# Reading an antibody interface with a DUF6894 protein, swap by swap

The starting design is an antibody Fv that sits across the strands, a loop and a helix of its target, a DUF6894 domain-containing protein from Alphaproteobacteria. Every structure and outcome here is a computed prediction, not a lab measurement.

Target sequence: MNRFYFHIVDGQFVRDEEGQEFPGLEEAKAEAIAAARSIMREAIWAGRLPLNEGIQITDGNGTVLMTVPFRDAITIEE

Starting design: VH: QVQLVQSGAEVKKPGASVKVSCKASGYDFKKKAIHWVRQAPGQGLEWMGYIIIIYKRQKYNEKFKGKATMTSDTSASTAYMELSSLRSDDTAVYYCARLGSGGHYFAYWGQGTTVTVSS VL: DIVMTQSPSTLSASVGDRVTITCKASQSIDDDLAWYQQKPGKAPKLLISDASTLESGVPSRFSGSGSGTEFTLTISSLQPDDFATYFCQQYDSTPYTFGQGTKLEIK

The two are predicted to dock like this:
């Protein structure tokens, strides 16, 4: 189990100081996708869709492991 | 400063549900998770889980999955915990708590909410 | 789950005594250990974080030590306000777990 930190970036910046435990980066990525979708759900209810934001995943040392753009968490159908 | 104020004591019958509130002040509510901890009469403390306020995702201690539901209302700076299908062994004091800035220890606690389940 | 075992379960002591409470983890938790004081009808109060860091406003007669699996809380000269129940808690991994408590009673 490792601790991953999920920061909101590229529009608003909200640092995650608490982190969450996952077996590896694959599981942390799944959580980042879920977090992005949850943020977009709340924003859509307020009439916004912040597609330029993302979830930046770091370790406890602040090393950036991955960034999940909100666009990549959903499929836009036109 | 940081303050967590919980709703008042509840007396319930078996099979009912209860929703405990935890109103936060003195910090930016969305930036910190709210944890819940229970204490049965004369016993120790059990961590129940947390809700991450900014994106409304929960992590439950496996023991409490299906029993507890954690929610929040960001506009009211309030976290909630609902307990369903109450049994007499759900009688306990329920605390909300927040981590300090330096680690994963509970620096801030609500005053506790006593839930009594009796026939 | 990481099991936290405190000893003793009950400790009788007099004002002025030096007391030590021990907490043992079922696996290494490095220094991810907190100590709490709880008085009847009150929420726990954080005393020590990271095994040995004294929290602001906590009297200097409290100290903590240890790492890995064994930890101690020491009160160097017991005061009347110190009669309470003490809990250790690990925060190395979820679920976070607490020791069963040590009740410190007046002799």
């Amino acid at each position: 189990m490792n601790r991953f930190y999920f920061h909101i970036v590229d529009g608003q910046f909200v640092r995650d100081e608490e982190g969450q435990e996952f077996p590896g980066l694959e599981e942390a990525k799944a959580e980042a996708i879920a977090a992005a979708r949850s943020i977009m759900r709340e924003a859509i209810w307020a009439g916004r869709l912040p597609l330029n934001e993302g979830i930046q995943i770091t370790d406890g040392n602040g090393t950036v492991l991955m960034t999940v753009p909100f666009r990549d968490a959903i499929t836009i159908e036109e | 400063q940081v303050q967590l104020v919980q709703s008042g004591a509840e007396v319930k019958k078996p099979g009912a549900s209860v929703k405990v509130s935890c109103k936060a002040s003195g910090y930016d509510f969305k930036k910190k998770a709210i944890h819940w901890v229970r204490q049965a009469p004369g016993q120790g403390l059990e961590w129940m889980g947390y809700i991450i306020i900014i994106y409304k995702r929960q992590k439950y201690n496996e023991k409490f999955k299906g029993k507890a539901t954690m929610t929040s209302d960001t506009s009211a700076s309030t976290a909630y915990m609902e307990l369903s299908s109450l049994r007499s062994d759900d009688t306990a004091v329920y605390y909300c708590a927040r981590l300090g800035s330096g680690g994963h220890y509970f620096a801030y606690w609500g005053q506790g909410t006593t839930v009594t389940v009796s026939s | 789950d990481i099991v936290m075992t405190q000893s003793p379960s009950t400790l009788s002591a007099s004002v002025g005594d030096r007391v030590t409470i021990t907490c043992k983890a079922s696996q290494s938790i490095d220094d991810d250990l907190a100590w709490y004081q709880q008085k009847p009808g009150k929420a726990p109060k954080l005393l020590i974080s990271d095994a040995s860091t004294l929290e602001s406003g906590v009297p200097s007669r409290f100290s903590g030590s240890g790492s890995g699996t064994e930890f101690t809380l020491t009160i160097s000269s017991l005061q009347p306000d110190d009669f309470a129940t003490y809990f250790c808690q690990q925060y190395d991994s979820t679920p976070y777990t607490f020791g069963q408590g040590t009740k410190l009673e007046i002799k």

Residues are numbered sequentially along each chain. The heavy-chain CDR-H2 loop reaches the target helix around Glu31, CDR-H1 meets target Glu17 and Glu18, and CDR-H3 rests on target Arg3 and Glu18. Light-chain CDR-L3 holds target Arg3 and Glu21. Each variant is compared with the parent sequence, the best design so far, and only an improvement replaces it.

## Heavy-chain R57N

In CDR-H2, Arg57 forms a salt bridge with target Glu31 and leans on Ala34. The predicted binding outlook for R57N is strongly negative. Asparagine still hydrogen-bonds to Glu31, but probably lacks the reach and charge to replace arginine.

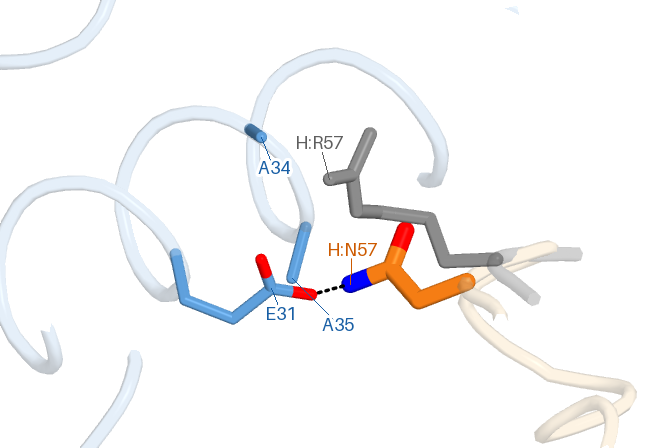
Heavy-chain R57N, with the old side chain in gray, the new one in orange, and target Glu31, Ala34 and Ala35 in blue. Dashes in these pictures mark polar contacts in a single prediction; the discussion ignores those that don't recur across predictions.

## Heavy-chain K56T

Neighboring Lys56 rests against target Glu42. Predicted affinity for K56T is essentially unaltered. Threonine only grazes target Ser38, suggesting that the lysine contact adds little.

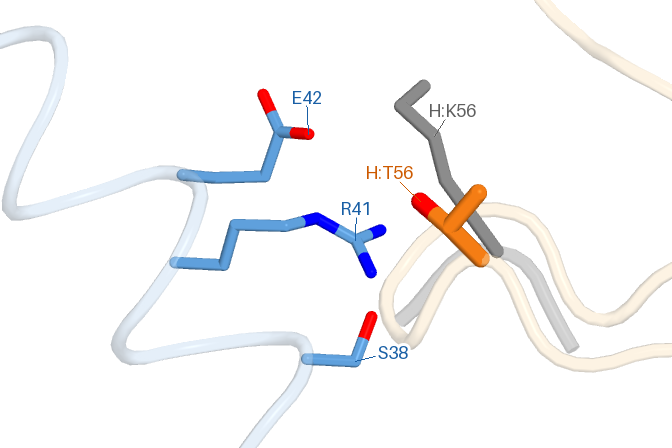
Heavy-chain K56T with target Ser38, Arg41 and Glu42.

## Heavy-chain H104K

In CDR-H3, His104 lies against target Arg3 and Glu18, hydrogen-bonding to the former and to the latter's backbone. With H104K, modelled binding holds steady. Lysine stays against Arg3 and gains a hydrogen bond to target Tyr5, which may offset the lost contacts and the nearby like charge.

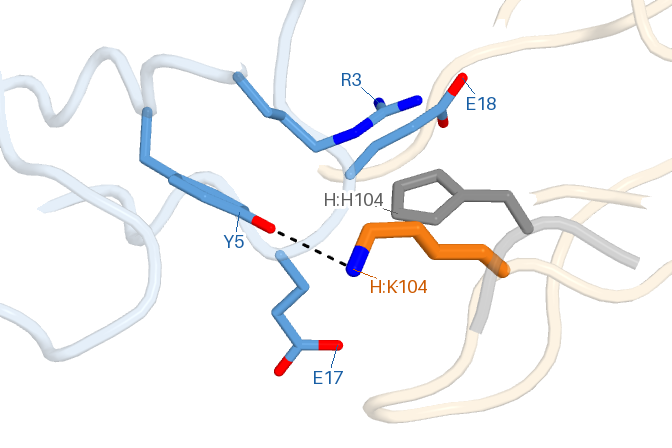
Heavy-chain H104K with target Arg3, Tyr5, Glu17 and Glu18.

## Heavy-chain Y55I

Tyr55 in CDR-H2 touches Ala35 and Ile39 on the target helix, with a hydrogen bond to Gln20 and a backbone hydrogen bond to Ser38. The computed outlook for Y55I is much poorer. Isoleucine keeps only the Ala35 contact, and light-chain Thr94 loses its hydrogen bonds to target Glu21. A short, branched side chain seems unable to span this site.

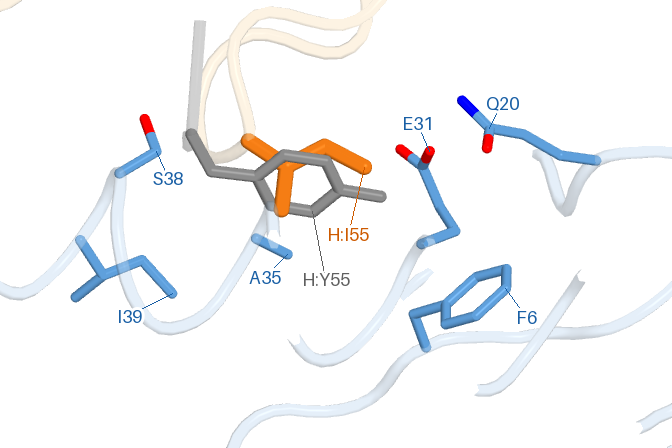
Heavy-chain Y55I with target Gln20, Ala35, Ser38 and Ile39.

## Heavy-chain Y50F/light-chain Y96H

Heavy-chain Tyr50 in CDR-H2 brushes target Gly19 and Gln20, while light-chain Tyr96 hydrogen-bonds to target Arg3. Predicted affinity for Y50F/Y96H is severely compromised. No reliable bound arrangement emerges, so contacts cannot explain the drop or assign it to either swap.

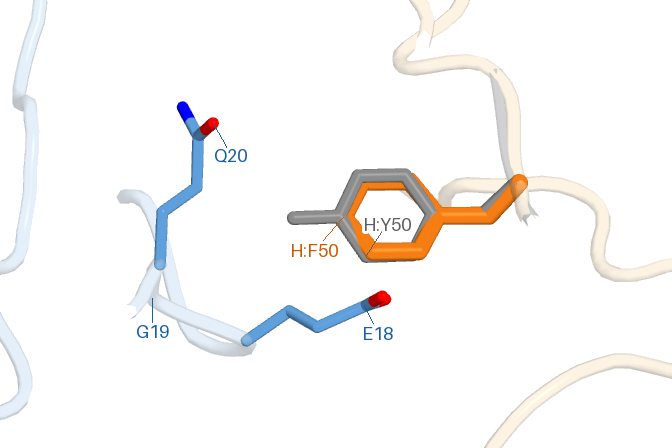
Heavy-chain Y50F, laid onto the earlier design's pose, with target Glu18, Gly19 and Gln20.

## Heavy-chain K59H

Lys59 in CDR-H2 only skims target Glu21. With K59H, predicted binding weakens. Histidine settles against target Gln20 and hydrogen-bonds to it, an apparent gain that leaves the decline unexplained.

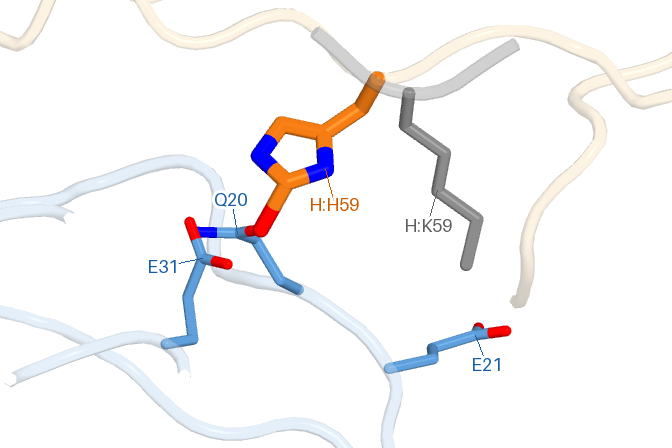
Heavy-chain K59H with target Gln20, Glu21 and Glu31.

## Heavy-chain Y50Q/light-chain T94N

Heavy-chain Tyr50 sits lightly beside target Gly19 and Gln20, and light-chain Thr94 grips target Glu21 through backbone and side-chain hydrogen bonds. The modelled outlook for Y50Q/T94N is negative. Neither new residue keeps a lasting contact, although heavy-chain Lys59 picks up target Gln20 and Glu31. Releasing Glu21 may matter, but the swaps cannot be separated.

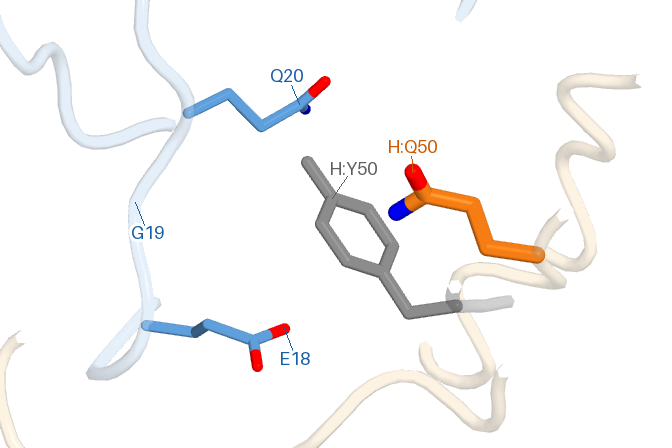
Heavy-chain Y50Q with target Glu18, Gly19 and Gln20.

## Heavy-chain K56G/Q58E

Within CDR-H2, Lys56 touches target Glu42, while Gln58 has no consistent target partner. Expected affinity for K56G/Q58E is about the same. Glycine just reaches target Ser38 and Glu58 stays unengaged. Both swaps may be mild here, or their effects may cancel.

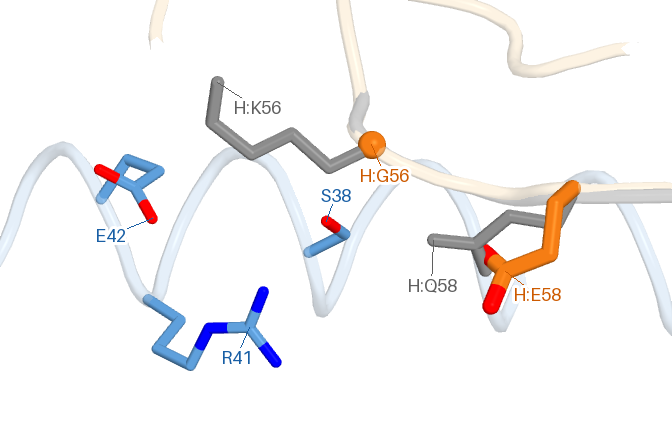
Heavy-chain K56G/Q58E with target Ser38, Arg41 and Glu42.

## Heavy-chain K32H/Y55F

Lys32 in CDR-H1 forms a salt bridge with target Glu17, and Tyr55 links target Gln20 to the helix. With K32H/Y55F, predicted binding weakens sharply, and the antibody cannot be placed with confidence. Losing a dependable positive charge, a hydroxyl or both could be responsible.

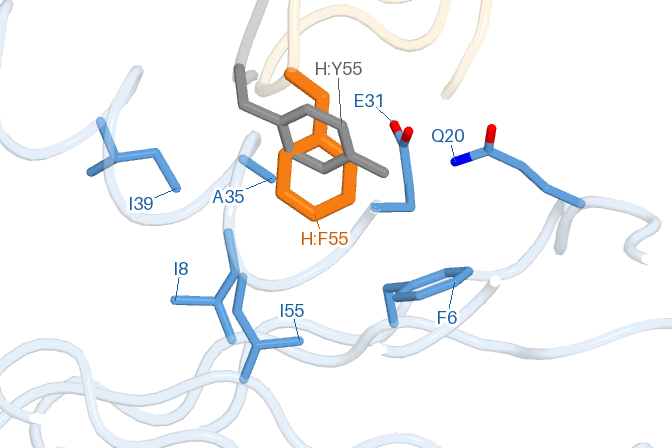
Heavy-chain Y55F with target Phe6, Ile8, Gln20, Ala35 and Ile39.

## Heavy-chain I52Y/H104R

Ile52 in CDR-H2 leans on target Gln20, while His104 engages target Arg3 and Glu18. The predicted outlook for I52Y/H104R is positive, and this variant becomes the parent sequence.

Tyr52 hydrogen-bonds to the backbone of target Arg15. Arg104 hydrogen-bonds to target Tyr5 and lies against Arg3 despite their like charges. Both new residues touch target Glu18, as heavy-chain Ala33 and Tyr50 now do, while Tyr55 gives up several earlier contacts. Closer packing around Glu18 may explain the gain, though neither swap can claim it alone.

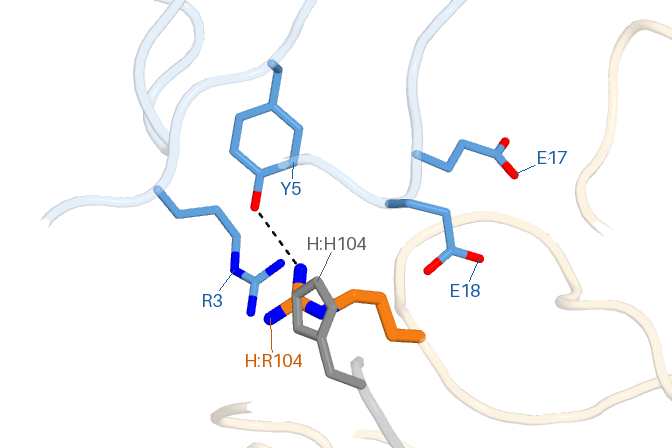
Heavy-chain H104R with target Arg3, Tyr5, Glu17 and Glu18.

## Heavy-chain R57K

In the new parent sequence, Arg57 forms a salt bridge with target Asp16 and touches Gln20. Computed affinity for R57K falls steeply. Lysine forms its own salt bridge, with target Glu31, while heavy-chain Ile54 and Tyr55 let go of target Val14. Together with R57N, this suggests that arginine's broad, flat tip matters beyond its charge.

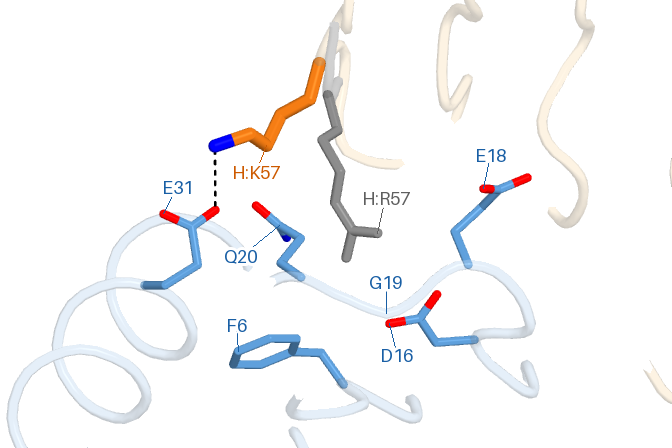
Heavy-chain R57K with target Asp16, Gln20 and Glu31.

## Heavy-chain K56G

Lys56 now makes a salt bridge with target Glu42. With K56G, predicted binding improves, and the swap is carried forward.

Glycine merely brushes target Ser38, so contacts do not explain the gain. Its backbone freedom may help the loop settle. The neutral K56G/Q58E variant had both a different parent sequence and a second swap, either of which could have masked a benefit.

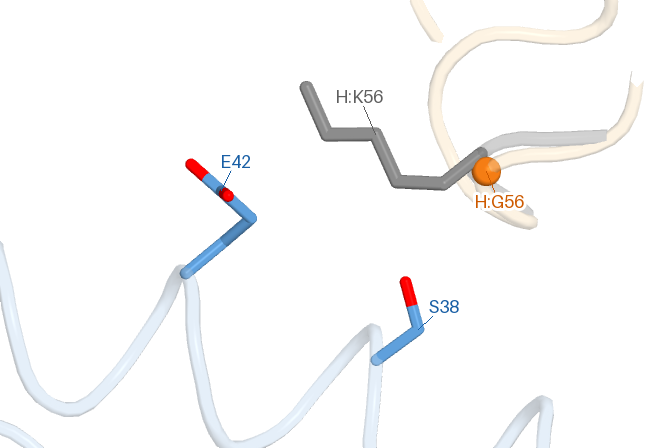
Heavy-chain K56G with target Ser38 and Glu42.

## Heavy-chain Y50H/R104Y

Tyr50 and Arg104 both press on target Glu18, and Arg104 also meets target Arg3 and Tyr5. The modelled outlook for Y50H/R104Y is strongly negative. Tyr104 keeps all three partners, but His50 disengages, the antibody shifts, and heavy-chain Tyr52 loses its hydrogen bond to target Arg15. Lost packing at position 50 is a plausible cause, though this pair cannot establish it.

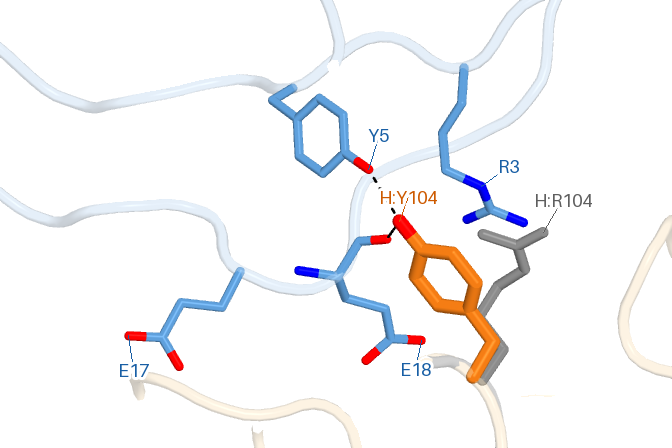
Heavy-chain R104Y, with the old binder laid onto the new pose, beside target Arg3, Tyr5, Glu17 and Glu18.

## Heavy-chain Y52K

Tyr52 contacts target Glu18 and the backbone of Arg15. Predicted affinity for Y52K is improved, making this the parent sequence.

Lysine keeps the Glu18 contact, forms a salt bridge with target Asp16 and hydrogen-bonds to the Gly19 backbone. Heavy-chain Arg57 releases Asp16, and Tyr50 gains hydrogen bonds to target Gly19 and Gln20. A flexible, positive side chain probably suits this acidic target loop.

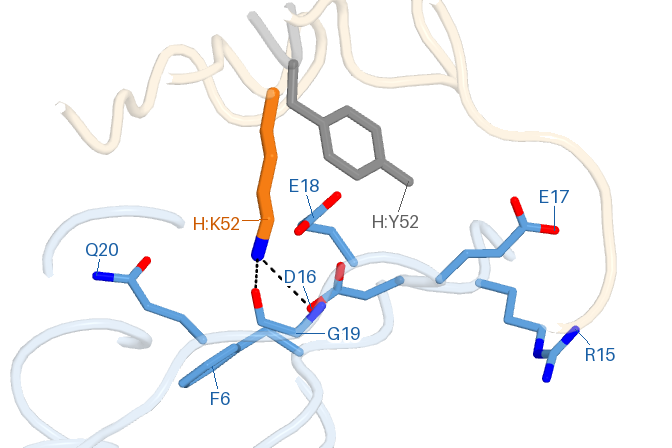
Heavy-chain Y52K with target Arg15, Asp16, Glu18 and Gly19.

## Heavy-chain K31I

Lys31 in CDR-H1 rests on target Val14. With K31I, expected binding holds steady, so lysine stays. Isoleucine makes the same contact, suggesting that either hydrocarbon surface will serve.

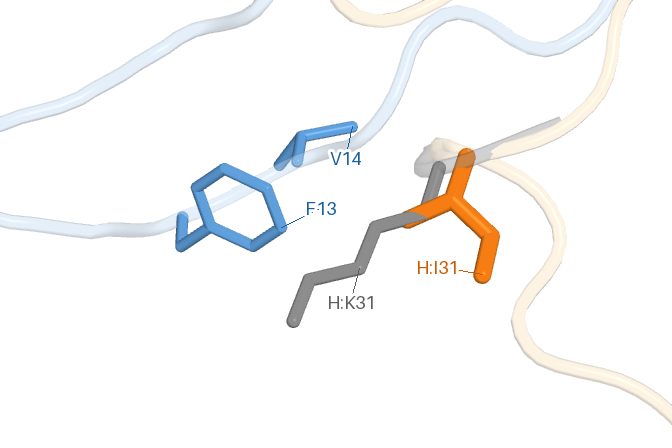
Heavy-chain K31I with target Phe13 and Val14.

## Heavy-chain I52K/K56G/H104R

The best design of the series combines these three swaps. It is predicted to bind far better than the starting design, with a confidently modelled interface.

Final design: VH: QVQLVQSGAEVKKPGASVKVSCKASGYDFKKKAIHWVRQAPGQGLEWMGYIKIIYGRQKYNEKFKGKATMTSDTSASTAYMELSSLRSDDTAVYYCARLGSGGRYFAYWGQGTTVTVSS VL: DIVMTQSPSTLSASVGDRVTITCKASQSIDDDLAWYQQKPGKAPKLLISDASTLESGVPSRFSGSGSGTEFTLTISSLQPDDFATYFCQQYDSTPYTFGQGTKLEIK

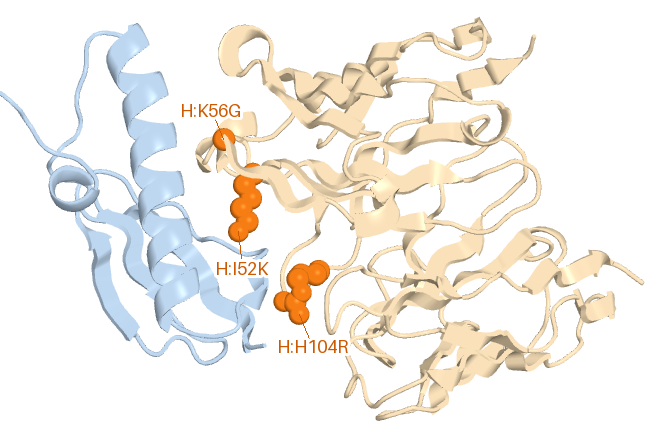
The final complex, with the target in pale blue, the binder in pale orange, and side chains that differ from the start as orange spheres.

## What this target wants

The predictions favor positive charge facing the target's acidic loop, with heavy-chain Lys52 at Asp16 and Lys32 at Glu17. They also favor surrounding target Glu18, here with heavy-chain His35, Tyr50, Leu99 and Arg104 plus light-chain Tyr96. Light-chain Thr94 supplies a small hydrogen-bonding partner for target Glu21.

Toward the helix, they favor arginine at heavy-chain 57 for target Glu31, tyrosine at 55 against target Phe6 and Ile8, and glycine between them. They argue against shorter side chains at 57, even lysine, against isoleucine at 55, and against histidine at 59. Heavy-chain Tyr50 also looks worth keeping, since every variant replacing it fares worse, although each carries a second swap.